Interviewer: What surface of the target does the binder cover?

Designer: A patch of strands and loops, including the C-terminal tail, on a CENP-V/GFA domain-containing protein from saccharomyceta. Every structure and every effect on binding here is computed, not measured.

Interviewer: The target sequence is: MVQRATATCFCGAVQLEFPAEGEDMVDSFICNCTDCRKITASMFASNFIVKDSSMKHVRGEEKLTQYAQNKTIESGNTMTNFFCSVCGTLMYRRSSGFPGMSITRIGTVDDFSLHETLLKPRIEQFTKDRVSWFHGGDGVEQVEGNYYAGGK

The starting binder is: QQQHDISSIEALLKLIIQQFKKIAKKNGDDEADYQIKRLRKMLKKAKKGGNDGDIIIILFKIRRRIRKSSDDDDDYKEIIKLIREILAKLI

This is the structural model for those sequences.
């Protein structure tokens, strides 16, 4: 049996439940790419990937607003962003290249201790786009480009 | 994510299995035997189609486990190369 956890938007209207470990918690990572900086309004995104069949919408799935685009994605895949329509919190992204998975946001996870433990990013990707004053985290493997799409 | 040449994916998965068999023979390594078992199950799923996400997930997990070994071992480097080739087709 694996530990399960919840992620909630800022206003509380949307809540997810997901496995925080095991096979269906696929990986955890930081992305420094410029799309991630724009969509998060921050200098990087902190993410974990879960298998959709193991993730539940505890509440508020009907309140999610979607924004899909493929203009800036090197592979040509469509990236769909899912936001709480009430408060704007980005809850997860889904890529057409990662079927059956959701790229969920570490910062939305309610148990903050998990940010530093089970969900601590393992990989930091697109370090070539990282702002010069940020050097990444200890014990986090750095990758210059796209680790998950077949990168080095 | 579109339909892909399943026979091409199957061929690449079989090559990865062959590389792990070579490593198992050379090293007597339980890790290689474990990965062979996982890949055989995945090969069965791949023949049915519609399992791209599961294939991607297992390849991410295999790459994660062998990445350090591939620094010093060309047989593991070849597995990394084959995984990248499959991922490029699926993603």
């Amino acid at each position: 049996m694996v530990q399960r956890a919840t992620a909630t938007c800022f206003c509380g209207a949307v809540q997810l439940e997901f496995p925080a470990e095991g096979e269906d918690m696929v990986d955890s990572f930081i992305c420094n790419c410029t799309d991630c900086r724009k969509i998060t309004a921050s200098m990087f995104a902190s993410n974990f990937i879960v298998k959709d069949s193991s993730m539940k919408h505890v509440r508020g799935e009907e309140k999610l607003t979607q924004y899909a685009q493929n203009k800036t994605i090197e592979s040509g895949n469509t990236m769909t962003n899912f936001f709480c329509s009430v408060c704007g919190t980005l809850m997860y992204r889904r890529s057409s290249g990662f079927p059956g998975m959701s790229i969920t946001r570490i910062g939305t996870v309610d148990d903050f201790s998990l940010h530093e433990t089970l969900l601590k990013p393992r990989i930091e990707q697109f370090t070539k786009d990282r702002v010069s004053w940020f050097h990444g985290g200890d014990g986090v493997e750095q990758v210059e480009g796209n680790y998950y799409a077949g990168g080095k | 994510q579109q339909q892909h040449d399943i026979s091409s994916i199957e061929a690449l998965l079989k090559l990865i299995i062959q590389q792990f068999k070579k490593i198992a023979k050379k090293n007597g390594d339980d890790e290689a035997d474990y990965q062979i078992k996982r890949l055989r199950k995945m090969l069965k799923k791949a023949k049915k189609g519609g399992n791209d996400g599961d294939i991607i997930i297992i390849l991410f997990k295999i790459r994660r486990r062998i990445r350090k070994s591939s620094d010093d071992d060309d047989d593991y480097k070849e597995i990394i190369k084959l995984i990248r080739e499959i991922l490029a087709k699926l993603i």

What does R38K, in the binder's helix 2, do?

Designer: The variant is about as likely to bind, by the model, so the start remains the running best. Arg38 forms a salt bridge with target Glu23, which lysine only grazes. That bridge seems dispensable.

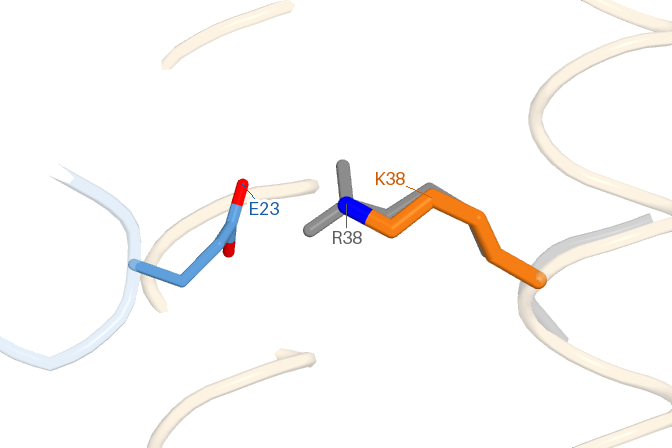
R38K near target Glu23, with the old side chain gray, the new one orange and target residues blue. These views use one predicted model apiece and draw its polar contacts as dashes; a bond that most other predictions lack is treated as absent in the text.

Interviewer: And I58R, in helix 3?

Designer: Predicted binding hardly moves, and the substitution is set aside. Ile58 has no lasting target contact. Arginine reaches target Glu23 for a salt bridge, without evident benefit.

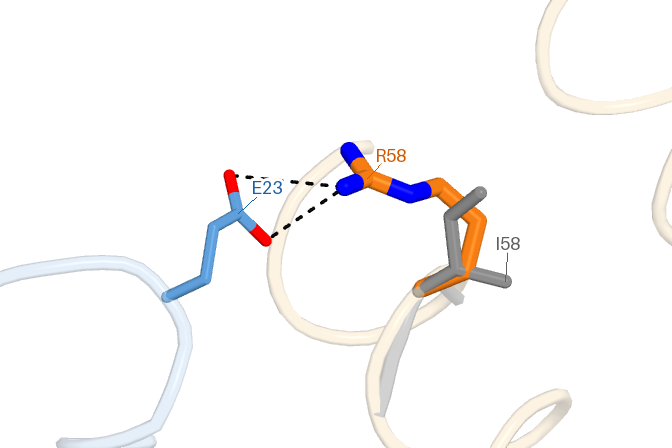
I58R with target Glu23.

Interviewer: What about R84V, in helix 4?

Designer: The model rates it about level, so Arg84 stays. Arginine lies against Gly150 and Lys152 in the target's tail. Valine gives up both contacts, apparently at little cost.

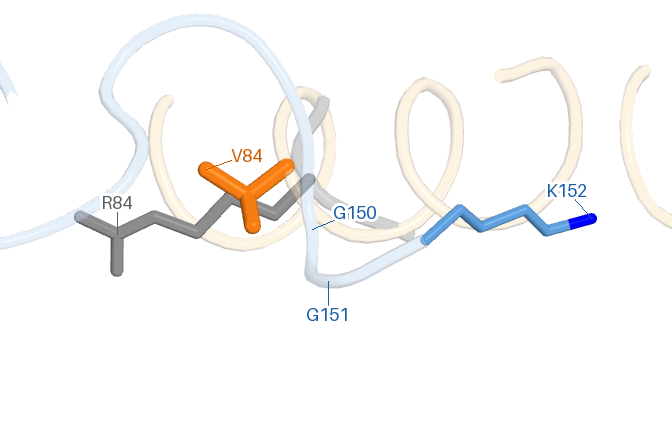
R84V with target Gly150, Gly151 and Lys152.

Interviewer: And Q1R, at the binder's N-terminus?

Designer: No real change is predicted, and it isn't kept. Glutamine just brushes target Ser96, and arginine finds no steady partner.

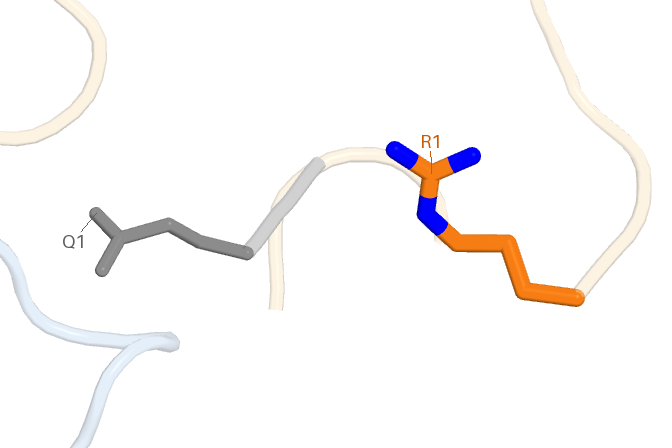
Q1R, with the old binder laid onto the new pose and no target residue close enough to draw.

Interviewer: How does I56L, in helix 3, fare?

Designer: It is neither more nor less likely to bind, by the model, so Ile56 stays. Both side chains rest on target Met101, which seems to accept either hydrophobic shape.

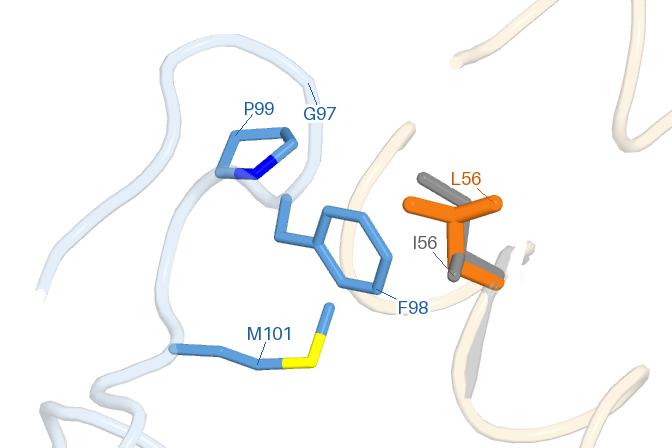
I56L with target Gly97, Phe98, Pro99 and Met101.

Interviewer: And K61L, further along that helix?

Designer: By the model, this variant is more likely to bind, and it becomes the running best. Lys61 lies against target Glu23 and Val26 and hydrogen-bonds to the backbone of Met25 and Val26. Leucine loses those bonds but keeps the packing.

Elsewhere, binder Tyr34 gains a hydrogen bond to Glu23, binder Phe60 settles against Val26, and binder Arg64 bonds to the Val26 backbone. Leucine probably covers that valine without the cost of partly burying a charge.

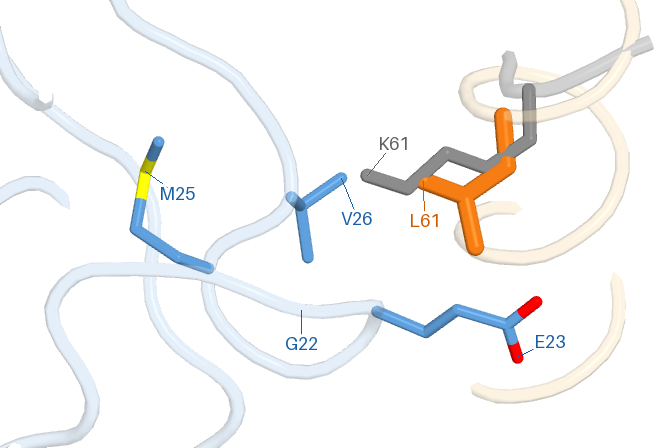
K61L with target Gly22, Glu23, Met25 and Val26.

Interviewer: What does L61N do?

Designer: It makes binding less likely in the model, so Leu61 stays. Asparagine holds on to neither target Glu23 nor Val26. Lysine and leucine both offer a stretch of hydrocarbon, which suggests asparagine is too short and polar.

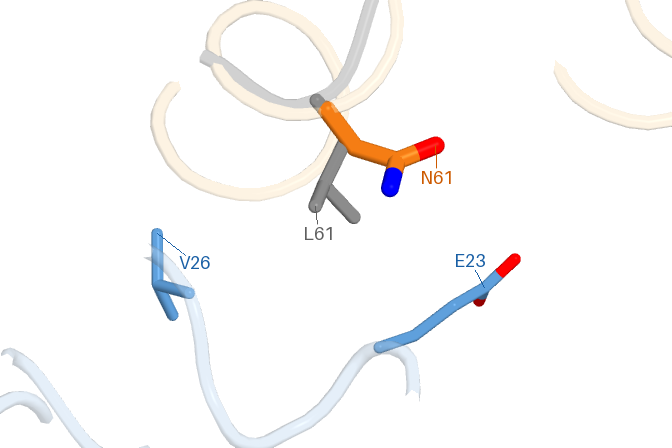
L61N with target Glu23 and Val26.

Interviewer: And next door, F60N?

Designer: That variant is far less likely to bind, by the model, and is dropped. Phe60 nestles among target Val26, Phe98 and Tyr148. With asparagine, the model cannot place the binder with confidence, so there are no new contacts to trust. I infer that the ring anchors the interface.

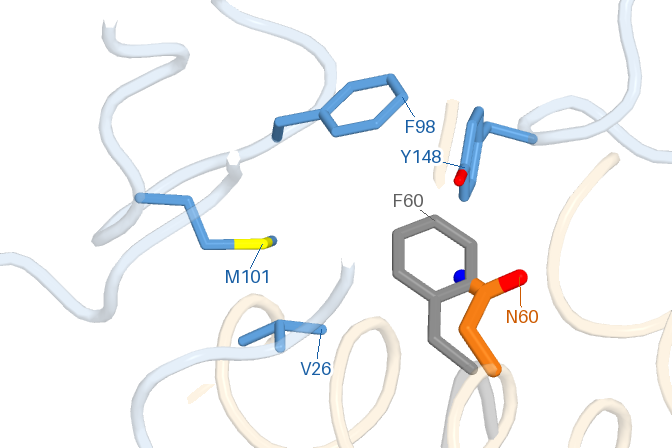
F60N, laid onto the earlier design's pose, with target Val26, Phe98, Met101 and Tyr148.

Interviewer: What about I91Q, at the binder's C-terminus?

Designer: The model finds it more likely to bind, and it joins K61L in the running best. Isoleucine touches target Gly97, Phe98 and Ala149, while its backbone hydrogen-bonds to Asn77. Glutamine keeps the Asn77 and Gly97 contacts and adds hydrogen bonds to the backbone of Tyr148 and Gly150.

Binder Ile56 also reaches target Pro99, binder Arg64 bonds to the Met25 backbone, and binder Arg84 pairs backbone to backbone with Gly151. The new amide may steady the target's glycine-rich tail.

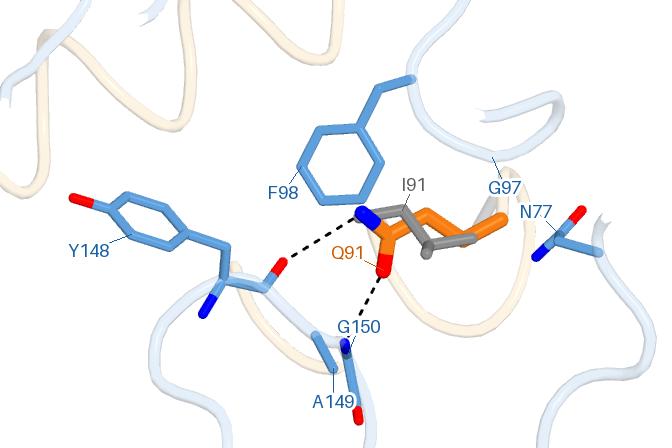
I91Q with target Asn77, Gly97, Phe98, Tyr148, Ala149 and Gly150.

Interviewer: And Q91L?

Designer: Binding becomes far less likely, by the model, so Gln91 stays. Leucine packs much as isoleucine does, but the hydrogen bonds to target Asn77, Tyr148 and Gly150 disappear, along with the three gains elsewhere. Binder Arg64 picks up a salt bridge with Asp27, and binder Arg67 meets Glu141 and Tyr147, evidently without compensating. The tail seems to favor a polar partner here.

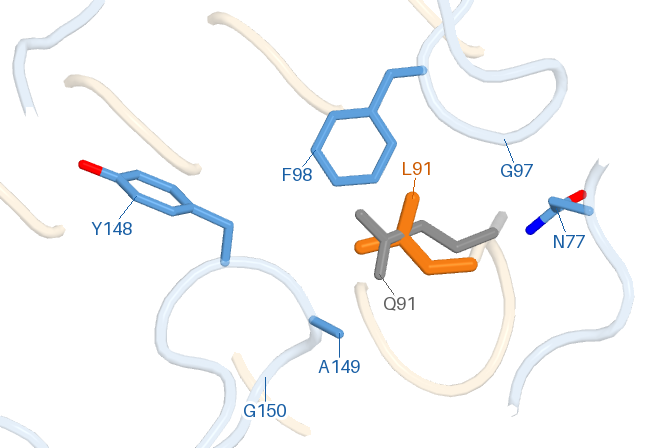
Q91L with target Asn77, Gly97, Phe98, Tyr148, Ala149 and Gly150.

Interviewer: How about A88R, in helix 4?

Designer: It comes out less likely to bind in the model and isn't carried forward. Alanine sits against target Gly150. Arginine keeps that contact and adds a hydrogen bond to its backbone, while binder Arg64 gains Asp27 and binder Arg67 gains Tyr147. However, binder Arg84 loses its bonds to Gly151, and Arg64 its bond to Met25. The larger side chain may disturb how the tail lies.

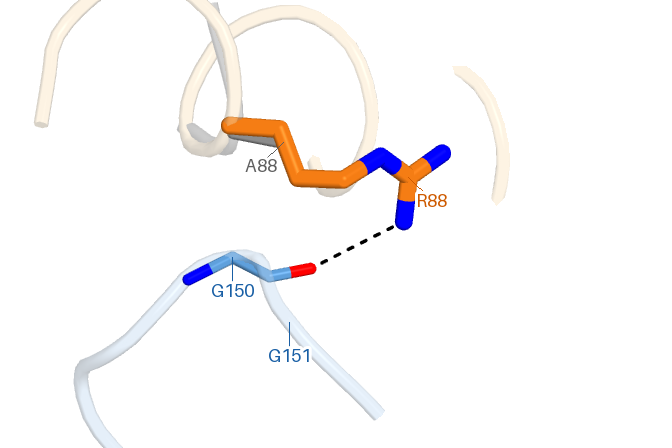
A88R with target Gly150 and Gly151.

Interviewer: And R84K?

Designer: The predicted chance of binding is much the same, so Arg84 remains. Lysine loses the packing and side-chain hydrogen bond with target Gly151, but keeps the backbone pairing and still touches Gly150. As with valine, the side chain seems to matter little.

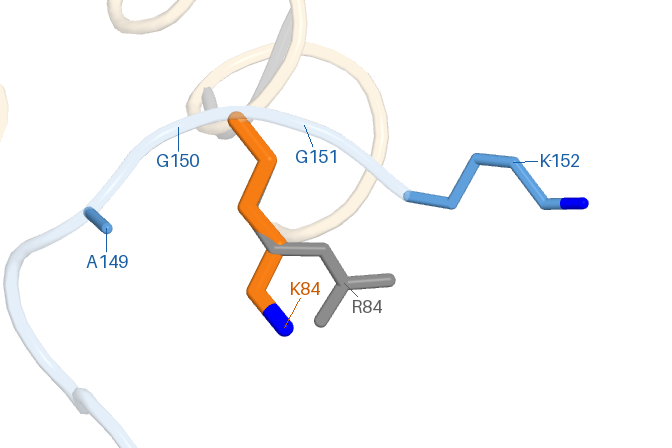
R84K with target Ala149, Gly150, Gly151 and Lys152.

Interviewer: What does Y34R, in helix 2, do?

Designer: It ties with the running best in the model and isn't adopted. Tyrosine's hydrogen bond to target Glu23 goes, and arginine makes no stable contact despite the opposite charge. Binder Arg84 also stops packing against Gly150 and Gly151. Neither loss appears important.

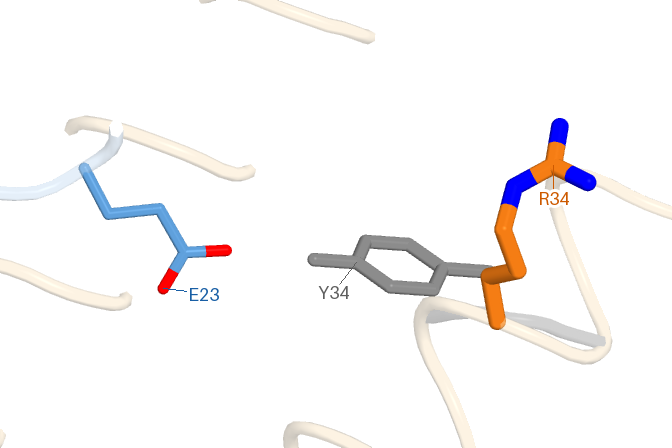
Y34R with target Glu23.

Interviewer: And Q91A?

Designer: Less likely to bind, by the model, so glutamine is retained. Alanine keeps the backbone bond to target Asn77 and touches Phe98, but has no side-chain group to bond with Tyr148 or Gly150. Binder contacts with Pro99 and Met25 also go. Isoleucine, leucine and alanine all trail glutamine, which points to its amide.

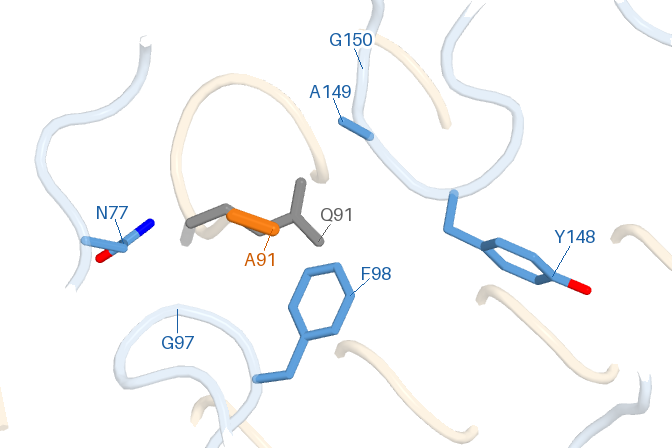
Q91A with target Asn77, Gly97, Phe98, Tyr148, Ala149 and Gly150.

Interviewer: What about R38N?

Designer: The model sees little difference, and Arg38 stays. Asparagine trades the salt bridge with target Glu23 for a glancing touch, again suggesting that this charge is optional.

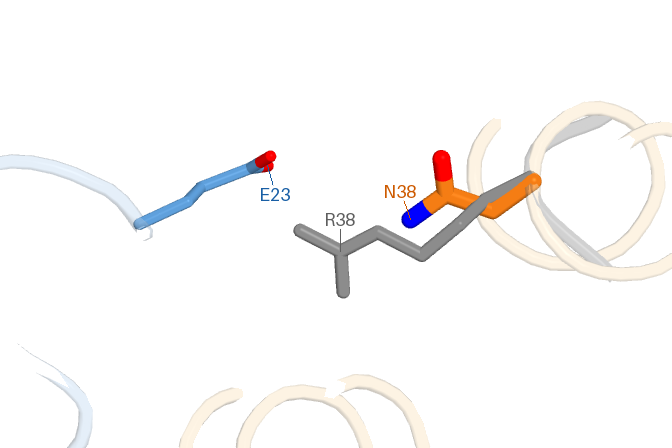
R38N with target Glu23.

Interviewer: And I58R, now alongside Leu61 and Gln91?

Designer: This time it is more likely to bind, by the model, and becomes the running best. Where isoleucine has no steady contact, arginine again forms a salt bridge with target Glu23. Binder Arg67 gains packing against Glu141 and Tyr147, while binder Arg84 loses its Gly150 contact and one bond to Gly151.

The same bridge brings no gain in the starting design, so it cannot explain the result alone. Removing the nearby positive charge of Lys61 might make it more valuable, but no variant separates that from the effect of Gln91.

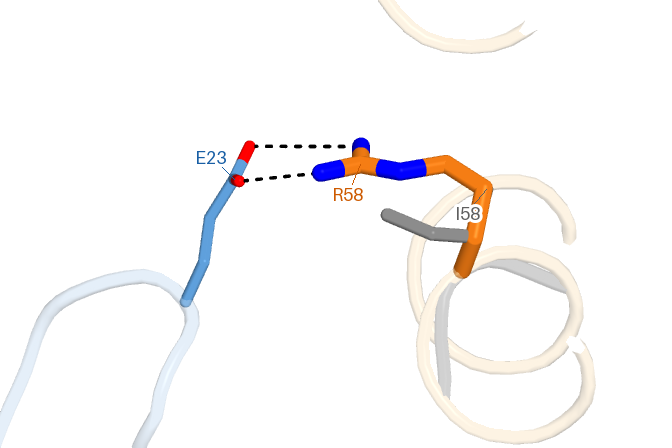
I58R with target Glu23.

Interviewer: How does I56Q fare?

Designer: The model makes it far less likely to bind, so Ile56 stays. Isoleucine packs against target Pro99 and Met101. Glutamine instead hydrogen-bonds to the Gly97 backbone, and the binder takes a different pose. Since leucine is tolerated, this spot probably needs a hydrophobic side chain.

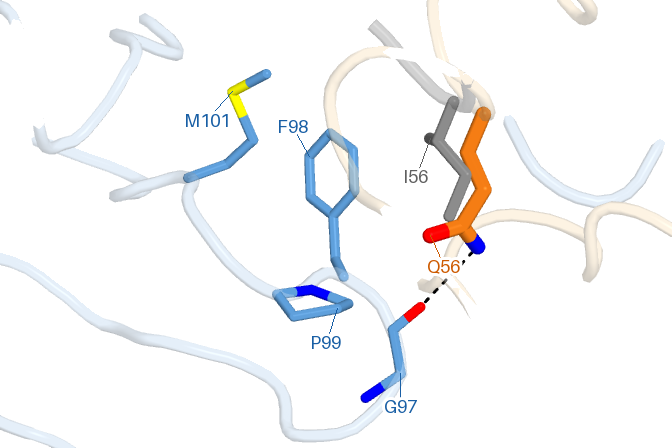
I56Q with target Gly97, Phe98, Pro99 and Met101.

Interviewer: Which design is best overall?

Designer: The one carrying K61L, I91Q and I58R. It is far more likely to bind than the start, by the model, and its predicted interface is confident.

Its sequence is: QQQHDISSIEALLKLIIQQFKKIAKKNGDDEADYQIKRLRKMLKKAKKGGNDGDIIIRLFLIRRRIRKSSDDDDDYKEIIKLIREILAKLQ

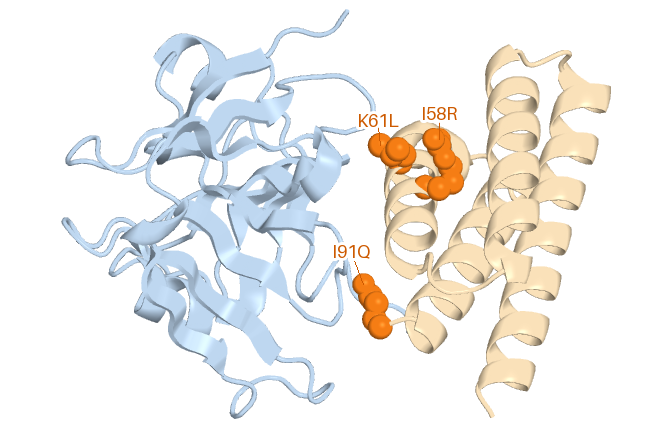
The final complex, with the target pale blue, the binder pale orange and side chains that differ from the start as orange spheres.

Interviewer: So what does this target want from a binder?

Designer: The predictions favor a hydrophobic face on helix 3: isoleucine or leucine at 56 against target Met101, Phe60 among target Val26, Phe98 and Tyr148, and Leu61 over Val26. They also favor glutamine at 91, bonding to the backbone of the target's tail, a small residue at 88 and, with Leu61 and Gln91 present, arginine at 58 facing target Glu23.

Binder Asp54, Ile57, Arg63, Arg64 and Arg67 make contacts too, but no variant tests them. Binder positions 1, 34, 38 and 84 tolerate the substitutions tried. The model disfavors polar amides at 56, 60 and 61, nonpolar side chains at 91 and arginine at 88, even where the substitution adds a hydrogen bond.